# Shaping a nanobody against a nuclear transport factor 2 family protein

The starting design is a 122-residue nanobody that sits against a largely helical surface of its target, a nuclear transport factor 2 family protein from Acidobacteriaceae.

Target sequence: MVPSNLAANWIASWNSHDLDRVLAFYTDDFEMSSPHIVNIMGEPSGTLYGKPAIRAYWERAMGLFPGLHFTLETVYTGANSVVICYTNQAGRRCGEILFFNDEGKCFRSAGHYE

Starting nanobody: QVQLQESGGGLVQPGGSLTLSCAASGYDFGNLVIGWFRQAPGKENEGVAAISLVTGLTTYADSVKGRFTISRDNAKDTVYLRMNSLKPEDTAIYYCASGMFFSIDPSDYDYWGQGTQVTVSS

All structures and outcomes here are computed, not measured, with each effect judged by comparing predicted interfaces. Numbering is sequential along each chain, and residues are the binder's unless marked as the target's.

CDR1 supplies much of the starting interface. F29 rests against target H36, F65, R92 and Y113, L32 against target I40 and F65, and Y27 against target F65. D28 forms a salt bridge with target R92. V54 in CDR2 meets target I40, while F101 and Y111 in CDR3 meet target N39 and R92, respectively. This design is the first running best, and each mutant is built on the running best and compared with it.

## Mutant 1: L32Q

With L32Q on the binder, predicted affinity decreases. The CDR1 leucine lies against target I40 and F65, whereas the glutamine mutant cannot be placed reliably. A polar amide probably suits this hydrophobic patch poorly.

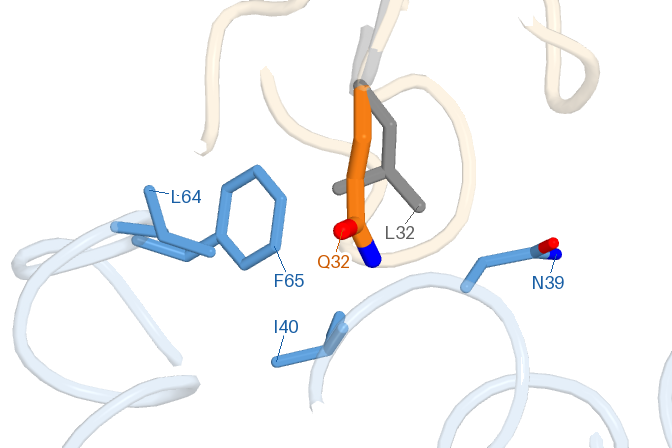
L32Q overlaid on the earlier pose near target N39, I40, L64 and F65, with the old side chain gray, the new one orange and target residues blue. Dashes in these pictures mark polar contacts in a single prediction; only those that persist from model to model count as bonds in the text.

## Mutant 2: Y111D

If Y111D is introduced, binding is predicted to weaken. The CDR3 tyrosine leans on target R92 and hydrogen-bonds to it. Aspartate could in principle pair with arginine, but no dependable pose emerges, suggesting that charge cannot replace the tyrosine's fit.

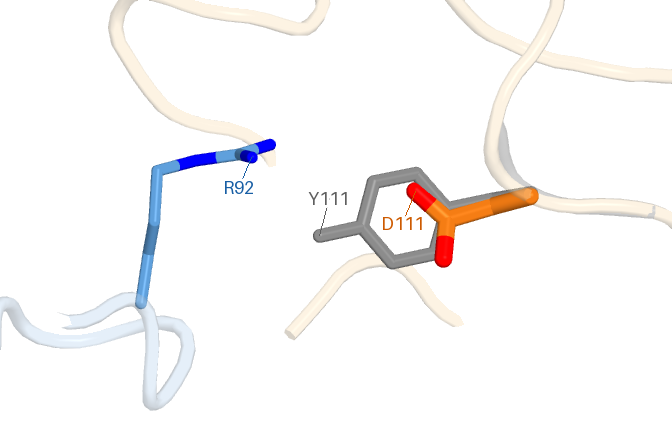
Y111D overlaid on the earlier pose beside target R92.

## Mutant 3: F29M

Introducing F29M lowers the modelled affinity. Phenylalanine contacts target H36, F65, R92 and Y113, and with methionine the binder's placement becomes uncertain. The starting pose may depend on a rigid ring here.

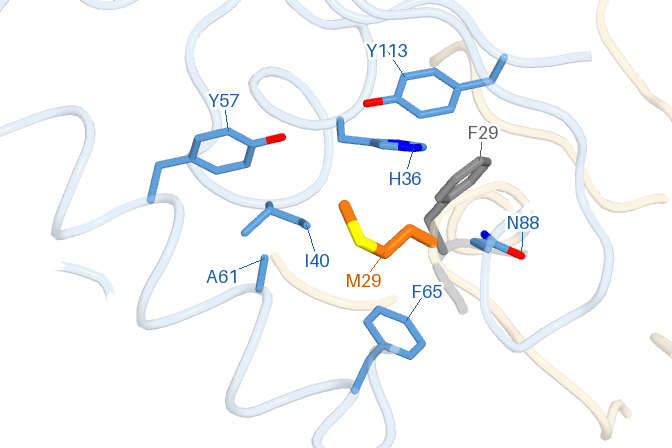
F29M among target residues including H36, I40, F65 and Y113.

## Mutant 4: Y111W

If we introduce Y111W, we expect looser binding. Tryptophan is aromatic but larger, and lacks the hydroxyl that tyrosine can offer target R92. The pose is again unreliable, so aromatic character alone seems insufficient.

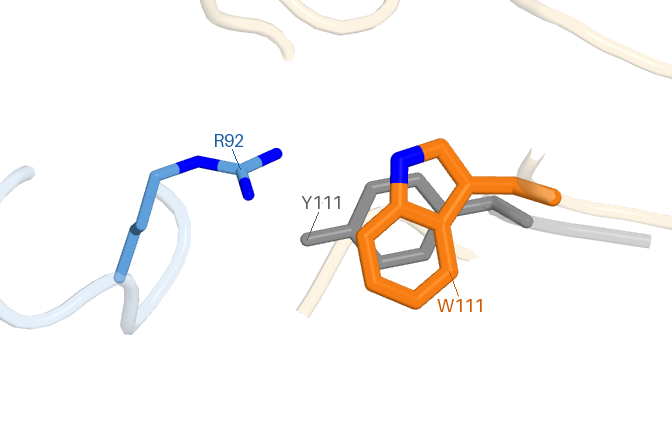
Y111W beside target R92.

## Mutant 5: T55A

With T55A, predicted affinity increases, and this mutant becomes the running best. The CDR2 threonine has no consistent target contact, whereas alanine forms a backbone-to-backbone hydrogen bond with target N39. The smaller side chain probably lets the main chains approach.

The binder also shifts. V54 gains packing against target L64, L57 against target G42, and M100 against target P35. Framework Q1 loses its backbone bond to target A90, and Y27 leaves target F65 and Q89.

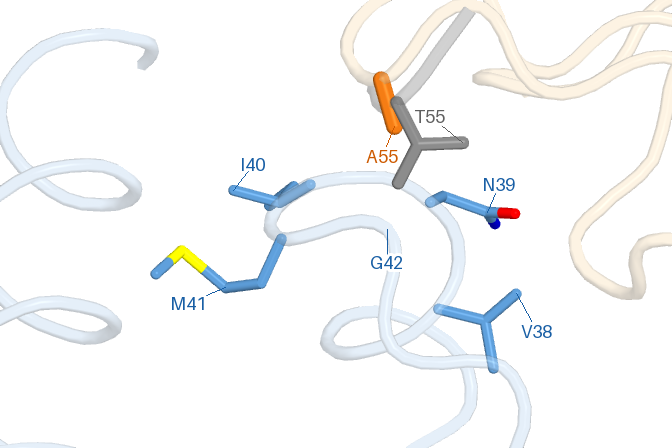
T55A near target V38 through G42, with the old binder overlaid on the new pose.

## Mutant 6: G30A

If G30A is introduced, binding is predicted to stay about the same. The CDR1 glycine only grazes target H36 and R92, and alanine adds packing against that arginine. A methyl group apparently offers too little to matter, and glycine stays.

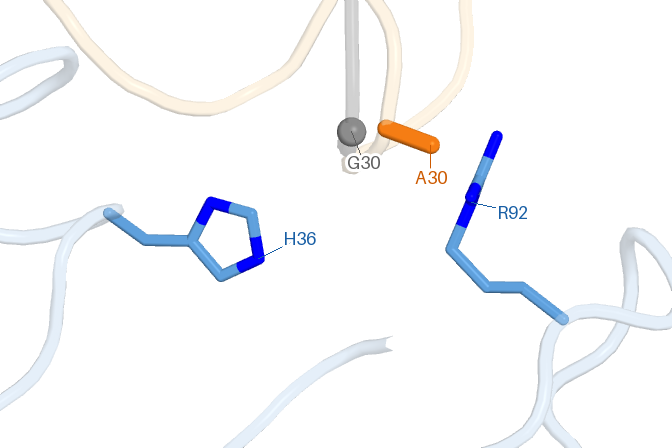
G30A beside target H36 and R92.

## Mutant 7: F29G and S52D

Introducing F29G and S52D together lowers predicted affinity. In the shifted pose, F29 contacts target H36, I40, A61 and F65, while glycine merely brushes target F65 and A90. In CDR2, aspartate at 52 touches target N39 as serine does. New contacts from N31 to target R92 and from L32 to target N39 do not compensate. Lost hydrophobic packing is a plausible cause, but the substitutions cannot be judged separately.

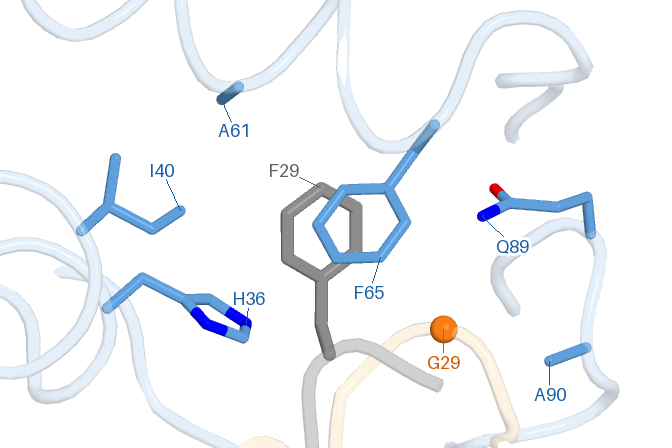
F29G among target residues including H36, I40, A61, F65 and A90.

## Mutant 8: F102P

If we introduce F102P, the prediction is looser binding. The CDR3 phenylalanine rests on target V38, whereas proline scarcely reaches target V38 or N39. The cost may reflect lost packing, a constrained loop backbone, or both.

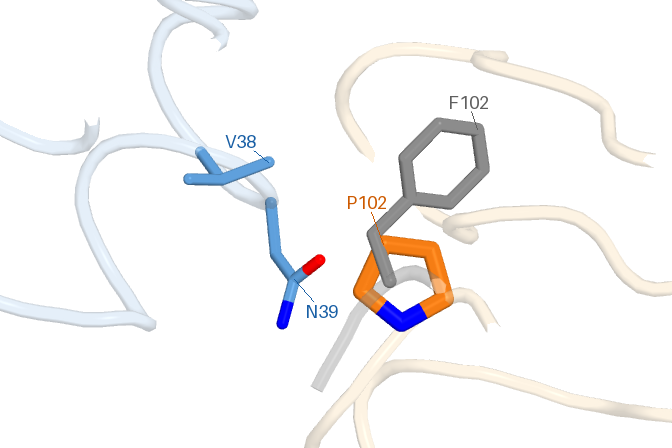
F102P beside target V38 and N39.

## Mutant 9: A55D

The A55D mutant has lower computed affinity than the running best. The backbone bond to target N39 disappears, and aspartate finds no stable partner. The binder shifts, regaining starting contacts such as Q1 with target A90, while F29 leaves target I40 and A61, and V54 leaves target L64. Like threonine, aspartate seems to prevent the close approach that alanine allows.

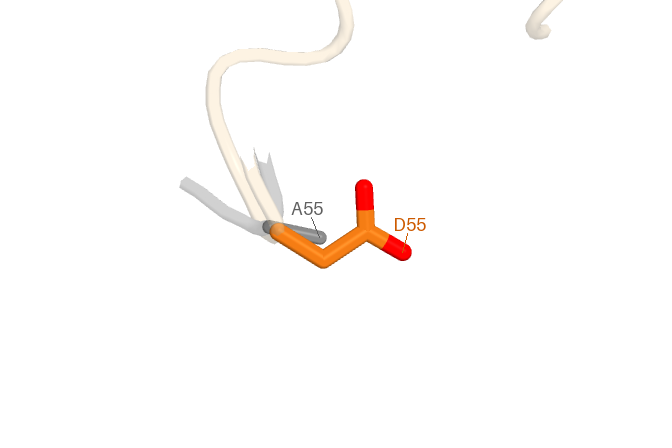
A55D with the old binder overlaid on the new pose and no target residue near enough to draw.

## Mutant 10: L32W

If L32W is introduced, predicted binding remains about the same. Tryptophan keeps contact with target F65 and trades target I40 for L64. N31 gains a hydrogen bond to target R92, but F29 loses target H36 and I40, and D28 loses target A90. A larger hydrophobic residue appears tolerable, with gains offsetting losses. Leucine stays.

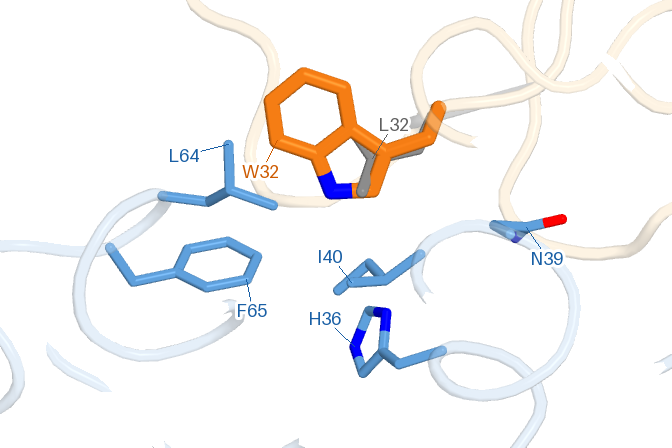
L32W among target H36, N39, I40, L64 and F65.

## Mutant 11: S52Q

Introducing S52Q lowers the expected affinity. Glutamine retains serine's packing against target N39 and adds hydrogen bonds to that residue and to the backbone of target V38. Meanwhile, L57 loses target G42. The contacts do not readily explain the result, although the longer side chain may crowd CDR2.

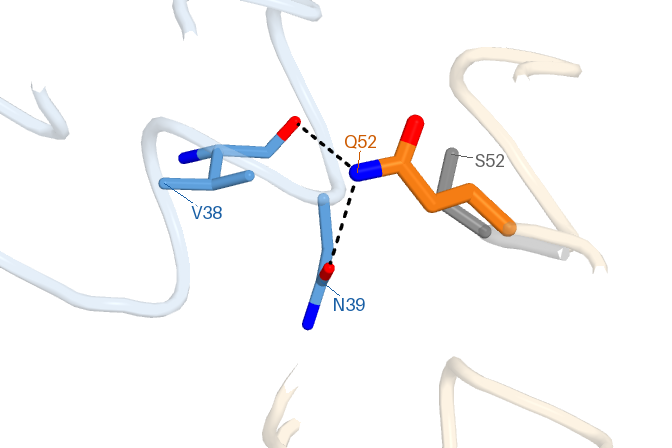
S52Q beside target V38 and N39.

## Mutant 12: A55F

If we introduce A55F, we expect far looser binding. Alanine's backbone bonds to target N39, but the phenylalanine mutant has no trustworthy pose. Taken with threonine and aspartate, this suggests that position 55 has room only for a very small side chain.

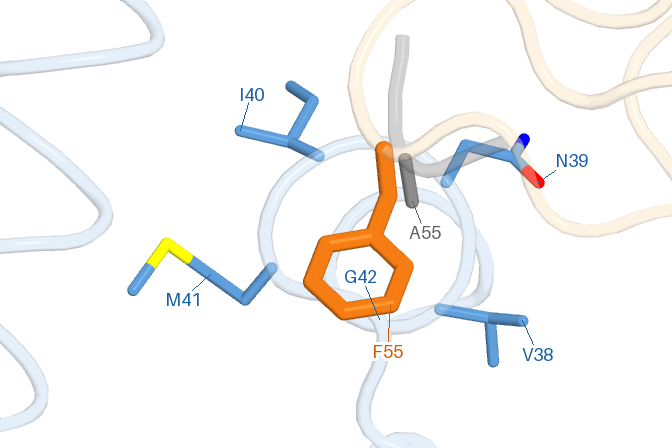
A55F near target V38 through G42.

## Mutant 13: G30D

With G30D, modelled affinity increases, and the substitution joins T55A in the running best. Where glycine hardly meets the target, aspartate hydrogen-bonds to target N88 and lies against target R92, forming a salt bridge with it. D28 loses its own bridge to that arginine, so position 30 appears to be the better place from which to pair with the positive charge.

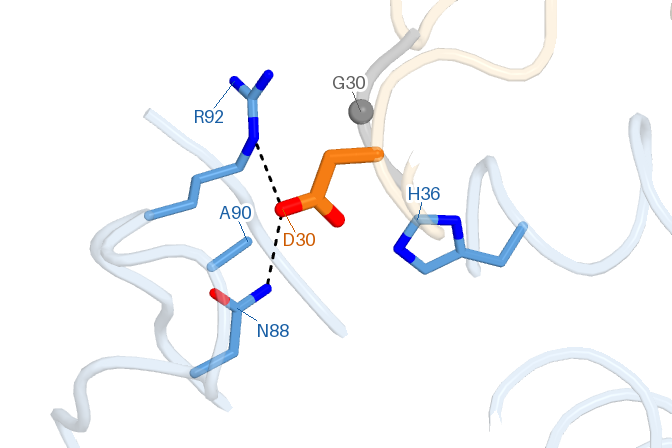
G30D among target H36, N88, A90 and R92.

## Mutant 14: F29M

If F29M is introduced now, binding is predicted to improve, and the substitution is carried forward. Methionine keeps the contacts with target H36, I40 and F65 and drops target A61, which does not itself explain the gain.

The same substitution is unfavorable in mutant 3, before T55A and G30D. A flexible side chain may fit the shifted interface better than a ring, so a rejected substitution can merit another test once the pose changes.

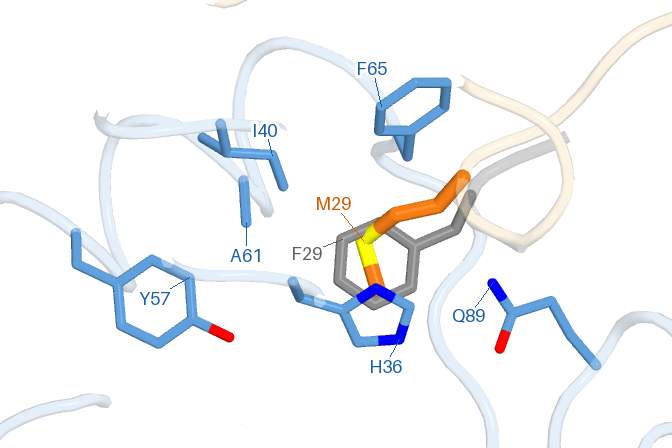
F29M among target residues including H36, I40, A61 and F65.

## Mutant 15: D110L

Introducing D110L lowers predicted affinity. The CDR3 aspartate forms a salt bridge with target R92, which leucine only skims. That arginine evidently favors an acidic partner here even with D30 present.

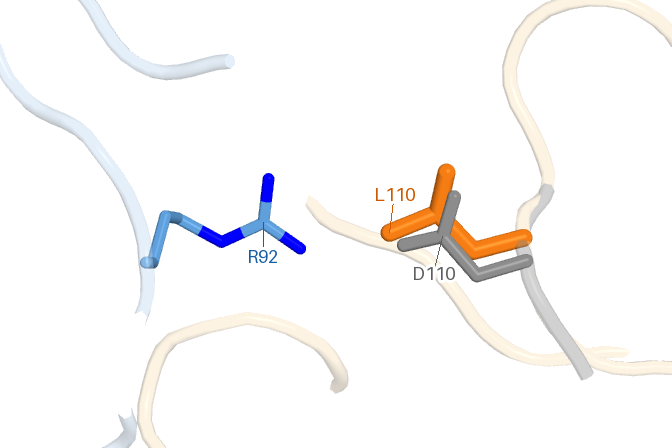
D110L beside target R92.

## Mutant 16: D30G

If we introduce D30G, we see looser binding in the prediction. Reverting to glycine removes the hydrogen bond to target N88 and the salt bridge to target R92. D110 loses its bridge too, although M29 gains target A61. D30 may therefore help hold the arginine where D110 can reach it.

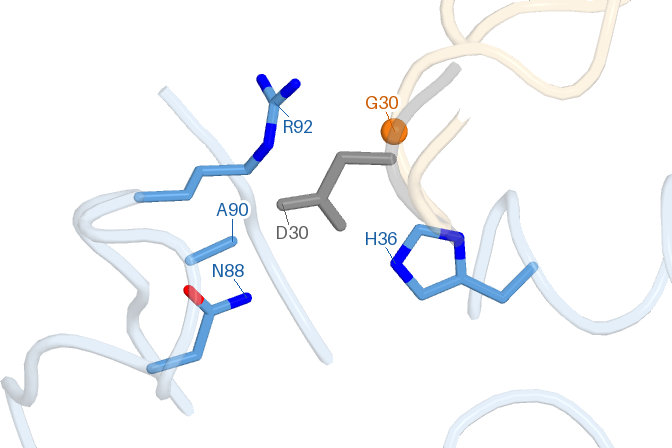
D30G among target H36, N88, A90 and R92.

## Mutant 17: V54L and L57Q

With V54L and L57Q in CDR2, computed affinity decreases. Position 54 keeps target I40 but loses target L64, and position 57 exchanges packing against target G42 for a hydrogen bond to its backbone. A55 loses its bond to target N39, and F102 leaves target V38. The pair seems to unseat the loop, though neither substitution can be blamed individually.

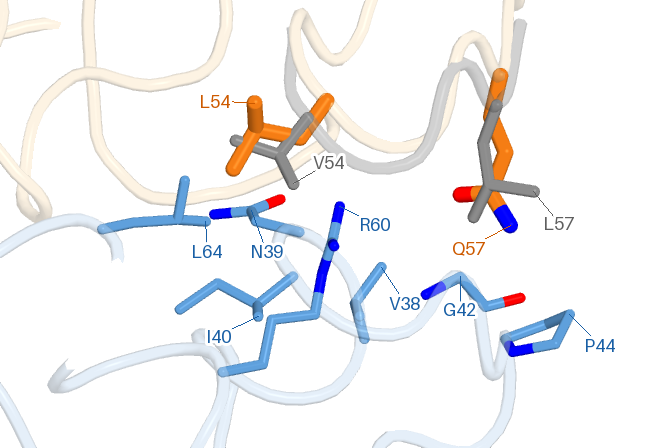
V54L and L57Q among target residues including N39, I40, G42 and L64.

## Mutant 18: L32P

If L32P is introduced, binding is expected to weaken. Proline touches target N39 in place of target I40 and F65. M29 loses target H36 and I40, and M100 loses its backbone hydrogen bond to target N39. New hydrogen bonds link N31 to target R92, and L53 and V54 to target N39, but apparently cannot make up for the hydrophobic packing.

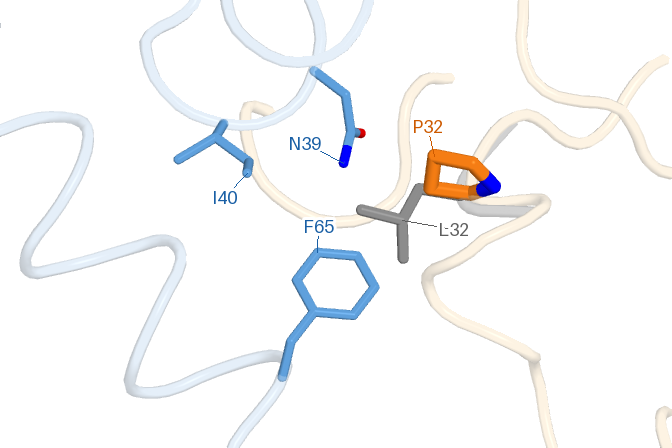
L32P beside target N39, I40 and F65.

## Mutant 19: S52T and M100L

Introducing S52T and M100L raises predicted affinity, and both are kept. Threonine settles against target N39, which serine by now only grazes. In CDR3, leucine preserves methionine's packing against target P35, H36, R92 and Y113, along with the backbone hydrogen bond to target N39. Threonine's added methyl or leucine's lower flexibility could help, but their contributions are not separated.

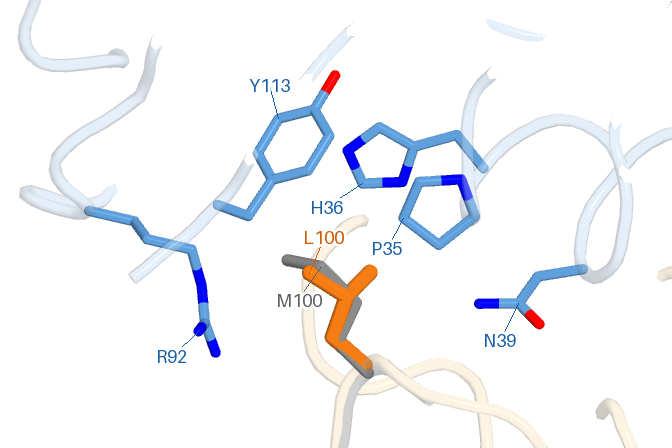
M100L among target P35, H36, N39, R92 and Y113.

## The final design

The best design overall is mutant 19, which carries F29M, G30D, S52T, T55A and M100L. It is predicted to bind far better than the start, and its interface is modelled with confidence.

Final nanobody: QVQLQESGGGLVQPGGSLTLSCAASGYDMDNLVIGWFRQAPGKENEGVAAITLVAGLTTYADSVKGRFTISRDNAKDTVYLRMNSLKPEDTAIYYCASGLFFSIDPSDYDYWGQGTQVTVSS

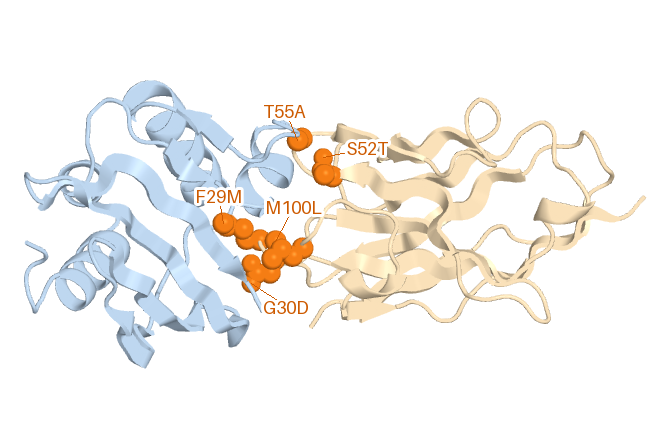
The final complex, with the target pale blue, the binder pale orange and side chains that differ from the start as orange spheres.

## What this target wants from a binder

The predictions favor a CDR2 that lies close to target N39. Alanine at 55 permits backbone pairing there, while compact T52 touches the same asparagine. Nonpolar V54 covers target I40 and L64, and L57 covers target G42, although support for T52, V54 and L57 comes from paired substitutions.

They also favor hydrophobic side chains over the target's H36, I40 and F65 patch: methionine at 29 in the final pose, and leucine at 32, where tryptophan is tolerated. In CDR3, L100 and F101 cover target P35 and Y113, and F102 covers target V38. Around target R92 the preference is acidic, with aspartate at both 30 and 110.

The predictions disfavor side chains larger than alanine at 55, glutamine at 32 or 52, proline at 32 or 102, and removal of either aspartate. They also argue against adding hydrogen bonds at the expense of existing packing.